# Side-chain chemistry of a minibinder against an acyl-CoA thioesterase

A binder at this site must satisfy the backbone hydrogen-bonding groups of an exposed strand while accommodating a mixture of aromatic and charged side chains. The target is an acyl-CoA thioesterase from the Bacteroidota/Chlorobiota group, and the binder is a 72-residue miniprotein. All complexes are modeled, and the binding outcomes are predictions drawn from them, not measurements.

Target sequence: MGQPFTITERVRWIDCDAAHIIYYGAYIRFFEIAETEMYRSVGLPYSVAFREIECFPIRAEYHSEYRFPAQLDDLMRIEVWISHWGRTSFTISFRFKRDEDDILLSEGYCRLVCVGRNDKRSISIPDRLKEALAPYTDRERSWQTPRDSDDT

Starting binder sequence: HEFEEEFASKEELDAFYEYFSEFFKENPYLIIYINFKGDLDNPESVKVRIEFPSKKLLEEFKKLYDEWRKEQ

The predicted pose of the binder on its target:
């Protein structure tokens, strides 16, 4: 049973919209930072992974729920983990919390399909990738709650 | 009390989000769901859902949304 990979990031001026709250696109960029640092932490930064692993992860879906707007100078704790391994796809889930008060800012997931070079066909995920990311794999750590069951 | 929309592109979503940034700041308890299918820079679909705490606030939002659409 793995653990989330965690980083902290400060909301900066460039991350905010005209109303001085975080822009949704900044959350996506912060997710990408966390994702790439997770790969680096297991010896697979993109410069290595693209050369040595035949898996070109293509984003098939990106889903975010924005529950409270972070503001300039907020410090965020960003958790990412693998919440699902399929045969040719995997899902990285994420959660953003404000460090000061633990308020949930945003959560969601990104589904990636492993493709080869030819015709963008999906291929099976290499064992090396699964094994490297096993420390950060947690199928029981779900951000999703059935919406219909909780809305009474 | 929900608003749902599918945008034609990421650029249209960006314009929508910028237009409504002050409204979102003034109403921090809205829950905004954004879903992209496909490539983020050229998505196959862009879907937004917003949950409002009251019908009154949803109707206020819809008036502003209609104004934004007139500019399209």
């Amino acid at each position: 049973m793995g653990q989330p990979f965690t980083i902290t990031e400060r909301v900066r001026w460039i991350d905010c919209d005209a109303a001085h709250i975080i822009y949704y696109g900044a959350y996506i960029r912060f997710f990408e930072i966390a994702e790439t640092e997770m790969y680096r932490s297991v010896g697979l930064p993109y410069s290595v992974a693209f050369r040595e692993i035949e898996c070109f992860p293509i984003r098939a879906e990106y889903h975010s729920e924005y529950r409270f707007p972070a503001q300039l100078d907020d410090l965020m704790r960003i958790e990412v983990w693998i919440s699902h391994w399929g045969r040719t796809s995997f899902t990285i889930s994420f959660r953003f919390k404000r460090d000061e008060d633990d308020i949930l800012l945003s959560e969601g997931y990104c589904r990636l399909v492993c493709v080869g070079r030819n015709d963008k066909r999906s291929i099976s995920i290499p064992d090396r990738l699964k094994e490297a990311l096993a420390p950060y794999t947690d199928r029981e750590r779900s951000w999703q709650t059935p919406r219909d069951s909780d809305d009474t | 009390h929900e608003f749902e929309e599918e945008f034609a592109s990421k650029e249209e979503l960006d314009a929508f989000y910028e237009y409504f940034s002050e409204f979102f700041k003034e109403n921090p308890y809205l829950i905004i769901y954004i879903n992209f299918k496909g490539d983020l820079d050229n998505p196959e679909s862009v879907k937004v859902r917003i949950e409002f705490p009251s019908k009154k606030l949803l109707e206020e939002f819809k008036k502003l949304y209609d104004e934004w659409r007139k500019e399209q």

In the starting model, the binder's second strand and the following loop pair with the target backbone from A60 to Y66. Its first helix lies across target D17, A19, I21, Y23 and Y24. Each round mutates the working design, the best one so far, and mutations carry forward only when they improve on it.

## Round 1: I31V

After I31V, the binder is predicted to hold the target about as tightly as the working design does. Both side chains rest against target R67 from the second strand, so isoleucine's extra carbon appears to add little. I31 stays.

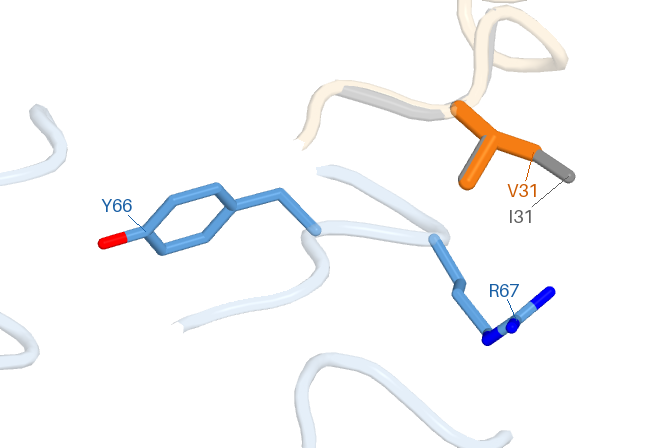
I31V beside target Y66 and R67, with the old side chain gray, the new one orange and target residues blue. Only one of the repeated predictions is pictured each time, with dashes for its possible hydrogen bonds; only those that persist from model to model count as bonds in the text.

## Round 2: L13Y and Y17F

The L13Y/Y17F variant looks like a far worse binder than the working design in the model. In the first helix, binder Y13 only grazes target Y24, against which leucine sat. Binder F17 keeps its contact with target Y24 but loses Y23, and binder D14 loses its hydrogen bonds to both tyrosines. The helix seems to fit this patch less well, although this round cannot apportion the blame.

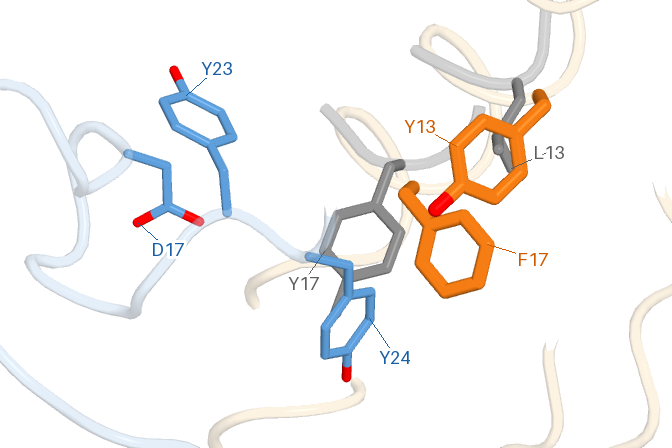
L13Y and Y17F with target D17, Y23 and Y24.

## Round 3: Y29A

For Y29A, predicted binding moves in neither direction. The binder's loop tyrosine lies against target F68, whereas alanine makes no lasting contact. That aromatic pairing appears dispensable, but removing it gains nothing, and Y29 stays.

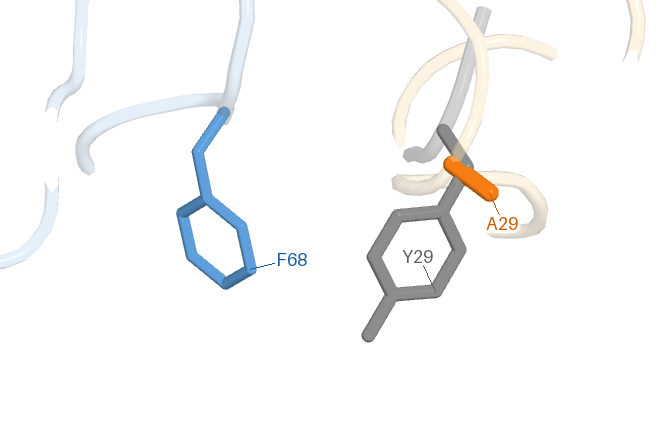
Y29A beside target F68.

## Round 4: Y17W

Against the target, the Y17W variant is predicted to perform better than the working design. The old helix tyrosine touches target Y23 and Y24. Tryptophan keeps the Y24 contact and hydrogen-bonds to target D17. Nearby, binder K10 gains a hydrogen bond to target Y23, and binder D14 settles against both target tyrosines. The indole plausibly suits this spot by offering a broad face to an aromatic neighbor and an NH to an acidic one. Y17W joins the working design.

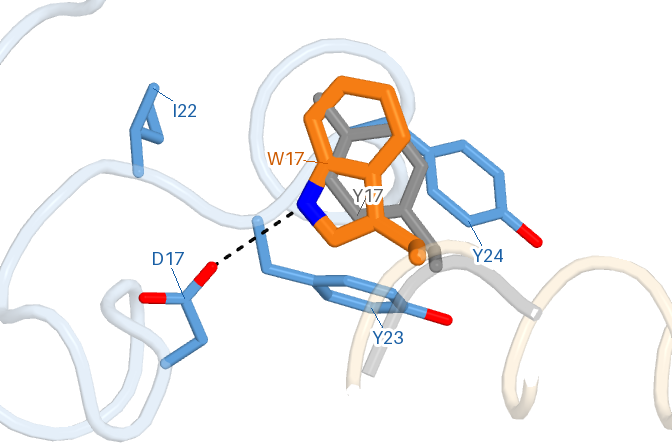
Y17W among target D17, I22, Y23 and Y24.

## Round 5: Y29M and L30E

After Y29M and L30E, the modeled binder holds on more loosely than the working design. Methionine gives up target F68, and binder P28 loses target P69. Position 30 only brushes target Y66 and R67 before and after. Because Y29A loses F68 without penalty, the new charge or a shifted loop is a likelier cause, but neither is isolated.

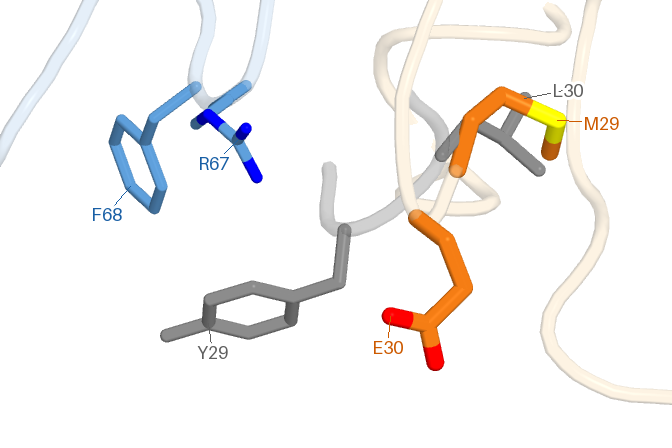
Y29M and L30E near target R67 and F68.

## Round 6: N35K

The N35K variant looks like a worse binder than the working design in the prediction. On the second strand, asparagine hydrogen-bonds to target E61 and H63. Lysine touches both, forms a salt bridge with E61 and hydrogen-bonds to target Y109. However, binder K37 loses its own bridge to E61, and binder K10 and W17 lose their hydrogen bonds to the target. The short amide may fit the wider polar network better.

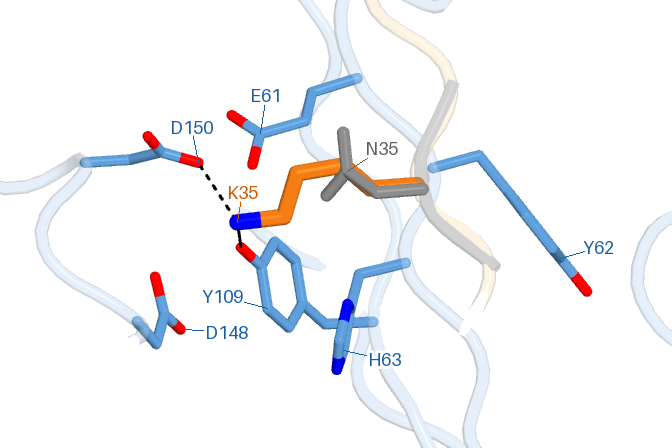
N35K with target E61, Y62, H63, Y109, D148 and D150.

## Round 7: L13F and K25R

With L13F and K25R, both in the first helix, predicted binding moves downward. Phenylalanine still meets target Y24. Arginine stays against target A19 and I21 but lacks lysine's hydrogen bond to the A19 backbone. The hydrogen bonds from binder K10 and W17 also disappear. Either larger side chain could be unsettling the helix.

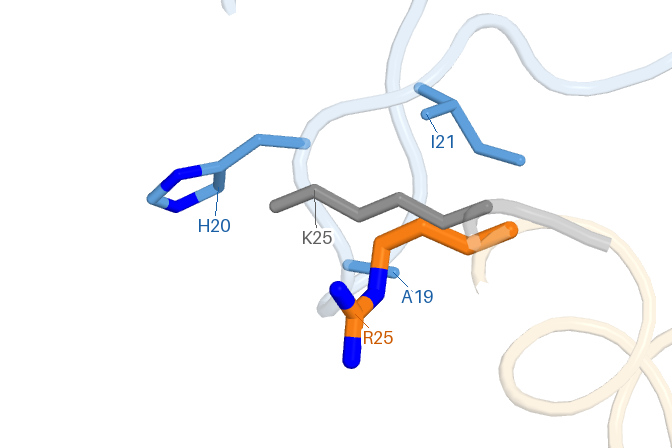
K25R beside target A19, H20 and I21.

## Round 8: D14Y

The D14Y variant is predicted to perform far worse than the working design. Aspartate on the binder helix hydrogen-bonds to target Y23 and Y24. Tyrosine touches both but bonds to neither, and binder K10 also loses its bond to Y23. A compact carboxylate is a good acceptor for tyrosine hydroxyls, and ring contact apparently cannot replace it.

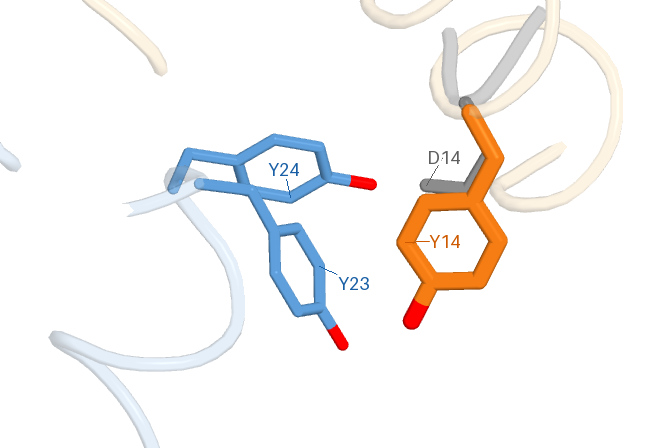
D14Y with target Y23 and Y24.

## Round 9: W17V

After W17V, the binder is expected to grip more loosely than the working design. Valine still reaches target Y24, but its side chain cannot hydrogen-bond to target D17. The contacts that binder K10 and D14 gained with tryptophan vanish too, suggesting that the indole helps seat its helix neighbors.

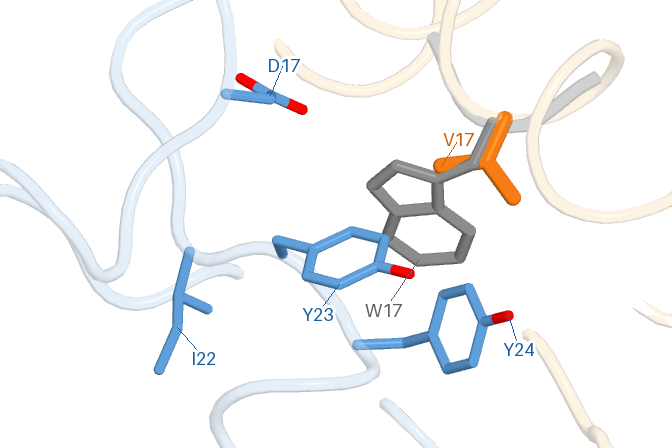
W17V among target D17, I22, Y23 and Y24.

## Round 10: L13Y

Modeled alone, L13Y looks like a far worse binder than the working design. Tyrosine touches target Y24 as leucine does, but binder I34 loses that ring and binder K10 loses its bond to target Y23. An aromatic residue here may crowd the space around target Y24, which would also fit rounds 2 and 7.

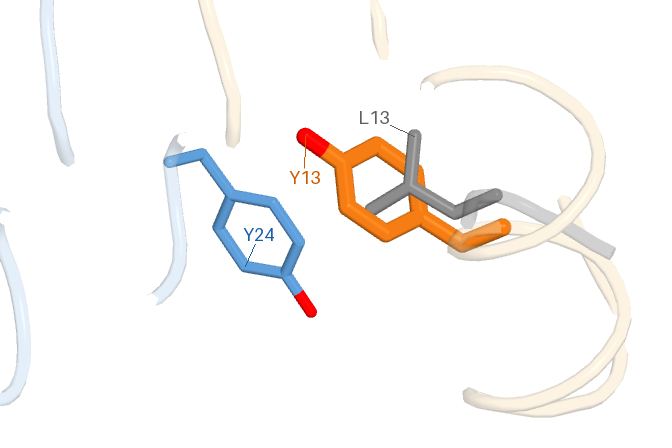
L13Y beside target Y24.

## Round 11: K37L

For K37L, predicted binding shows no clear shift. Leucine on the second strand keeps contact with target E61 and adds target R147, but cannot form lysine's salt bridge. Either the bridge to E61 contributes little or the new contact offsets its loss.

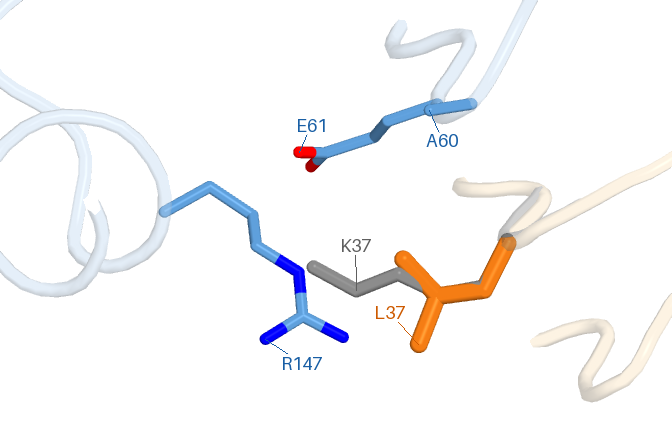
K37L with target A60, E61 and R147.

## Round 12: E18M

The E18M variant is computed to perform on par with the working design. This helix glutamate has no persistent target partner, whereas methionine leans against target Y23. The extra nonpolar contact brings no evident benefit, and E18 stays.

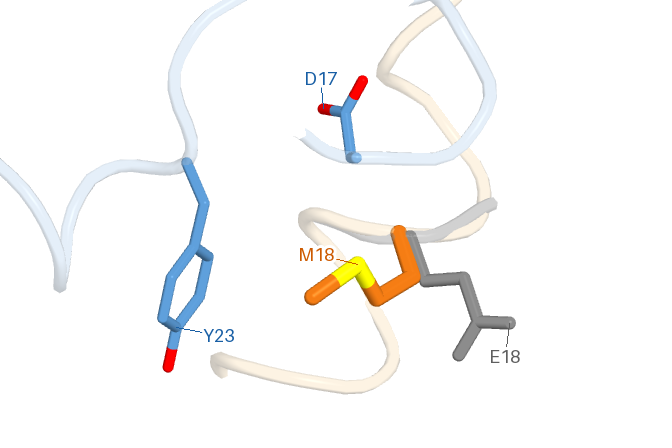
E18M near target D17 and Y23.

## Round 13: F24Y and Y33K

After F24Y and Y33K, the binder is predicted to hold the target more tightly than the working design does. In the helix, binder F24 only skims target I21 and P69, while the new tyrosine rests against both. On the strand, K33 keeps the contact with target E65 and places a positive charge near that acid, though no salt bridge appears. Binder S21 loses contact with target D17. Closer packing, charge complementarity or both could explain the gain, and both mutations join the working design.

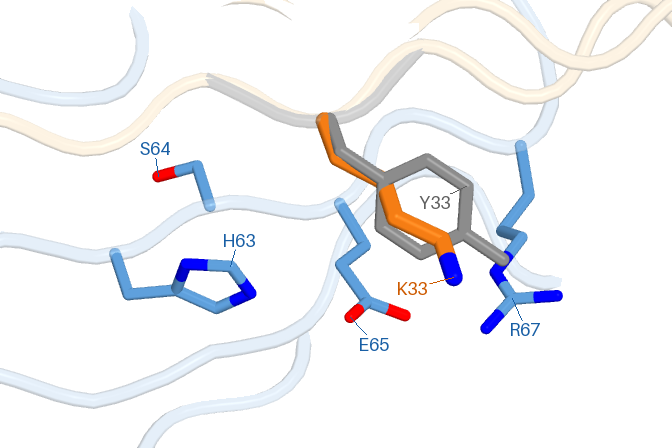
Y33K with target H63, S64, E65 and R67.

## Round 14: F36L and R49K

In the model, the F36L/R49K variant looks like neither a better nor a worse binder than the working design. Leucine preserves the strand's backbone hydrogen bond with target Y62 but loses phenylalanine's side-chain contacts with target Y24 and Y62. Position 49, on the binder's third strand, has no steady partner in either form.

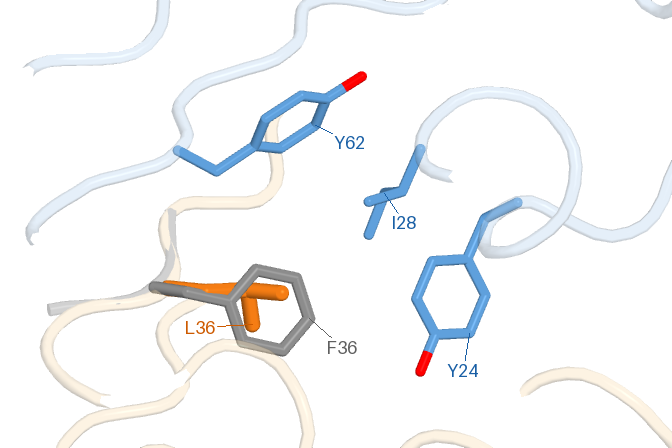
F36L near target Y24, I28 and Y62.

## Round 15: F36R

With F36R, predicted binding stays about level. Arginine lies against target Y24 and keeps the backbone bond with target Y62, so strand pairing may matter more here than an aromatic ring. Binder K10 loses its bond to target Y23, which suggests that this loss alone does not explain the earlier declines.

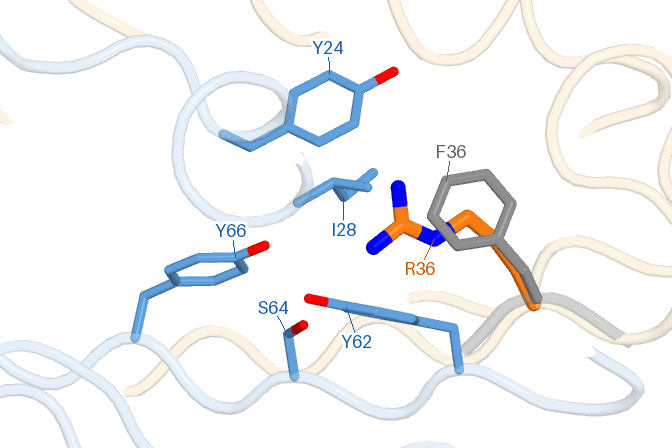
F36R among target Y24, I28, Y62, S64 and Y66.

## Round 16: I31V and F36L

The I31V/F36L variant is predicted to perform on par with the working design. Valine maintains contact with target R67, and leucine retains only the backbone bond with target Y62. The strand appears to tolerate smaller side chains at both positions at once.

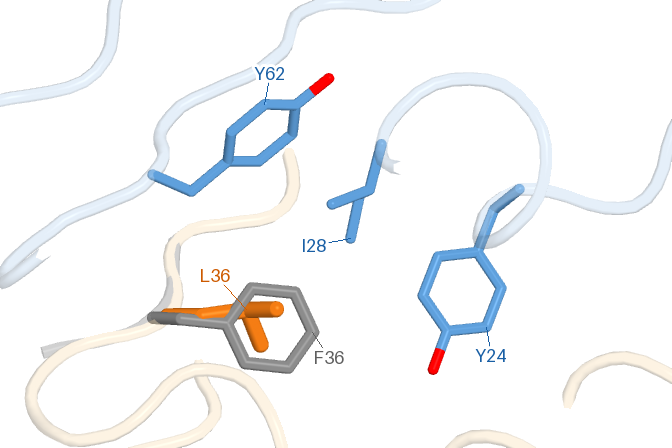
F36L with target Y24, I28 and Y62.

## Round 17: F36L

After F36L alone, the binder is expected to hold on about as tightly as the working design. The ring contacts with target Y24 and Y62 disappear, as does the salt bridge from binder K37, while binder L40 gains target R59 and E61. These loop contacts may compensate. F36 stays.

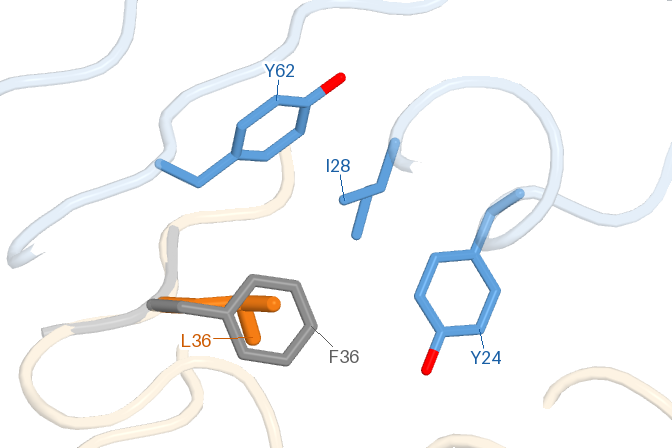
F36L beside target Y24, I28 and Y62.

## Round 18: D14L and N35D

The D14L/N35D variant looks like a worse binder than the working design in the prediction. Leucine touches target Y23 but forfeits the hydrogen bonds to target Y23 and Y24. Binder D35 keeps the bond to target H63 and loses the one to E61, whose charge it may repel. Both mutations remove polar interactions, and their effects cannot be separated.

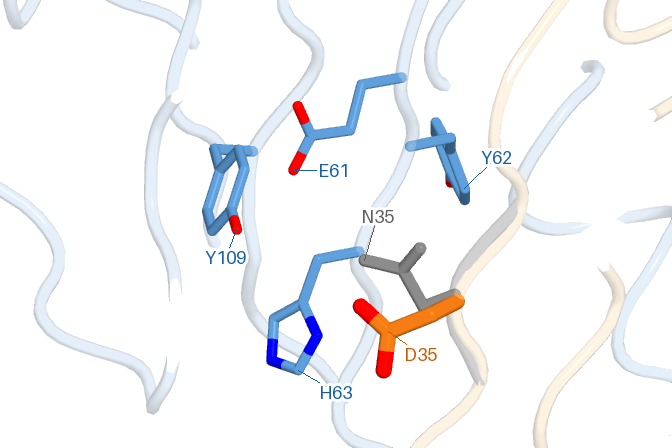
N35D with target E61, Y62, H63 and Y109.

## Round 19: F36M and D39W

For F36M with D39W, the predicted direction of binding is downward. Methionine keeps target Y62 but loses target Y24. In the binder loop, D39 scarcely reaches target R59, whereas tryptophan spreads over I58, R59, A60 and V113. Binder K10 and K37 lose their polar links to the target. The tolerance of position 36 casts suspicion on D39W, but the contacts do not explain the decline.

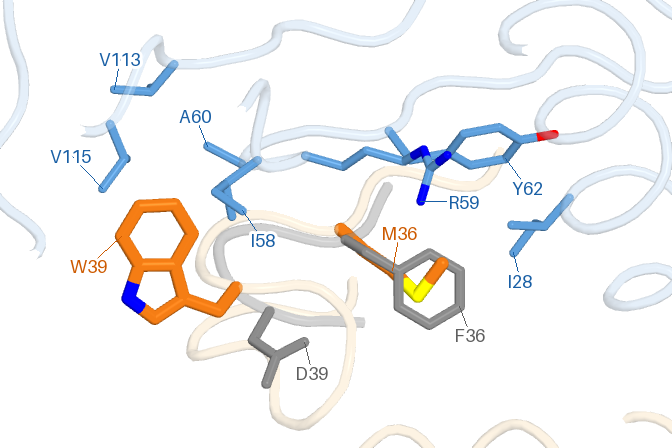
F36M and D39W with target I28, I58, R59, A60, Y62, V113 and V115.

## The resulting design: Y17W, F24Y and Y33K

The best design overall is the one from round 13, carrying Y17W, F24Y and Y33K. It is predicted to bind better than the starting design, and its interface is modeled with confidence.

Final binder sequence: HEFEEEFASKEELDAFWEYFSEFYKENPYLIIKINFKGDLDNPESVKVRIEFPSKKLLEEFKKLYDEWRKEQ

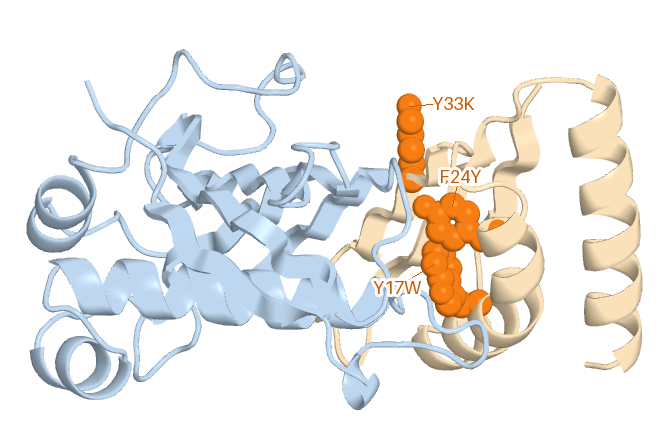
The whole final complex, with the target pale blue, the binder pale orange and the side chains of Y17W, F24Y and Y33K as orange spheres.

## What this target wants from a binder

The predictions favor a closely fitted helix over target D17, Y23 and Y24. On the binder, this means an aliphatic leucine at 13, a compact hydrogen-bond acceptor such as aspartate at 14, and tryptophan at 17 to combine aromatic contact with a donor for target D17. Binder K25 adds a bond to the target backbone. Tyrosine at binder position 24 and lysine at 33 are favored as a pair, with their separate contributions unknown.

Along the target strand, binder I32, I34, F36 and G38 supply backbone pairing, and the predictions favor a neutral amide at 35 for target E61 and H63. Binder positions 18, 29, 31, 36 and 37 each accept at least one other side chain with no clear change in predicted binding.

The models argue against aromatic residues at 13, loss of the carboxylate at 14, a small nonpolar residue at 17 and lysine at 35. The combinations containing K25R, L30E, N35D or D39W also fare worse, though none of these mutations is tested alone. Added contact area is not enough by itself: the favored designs preserve the strand pairing and the hydrogen bonds from binder D14 to the target's tyrosines.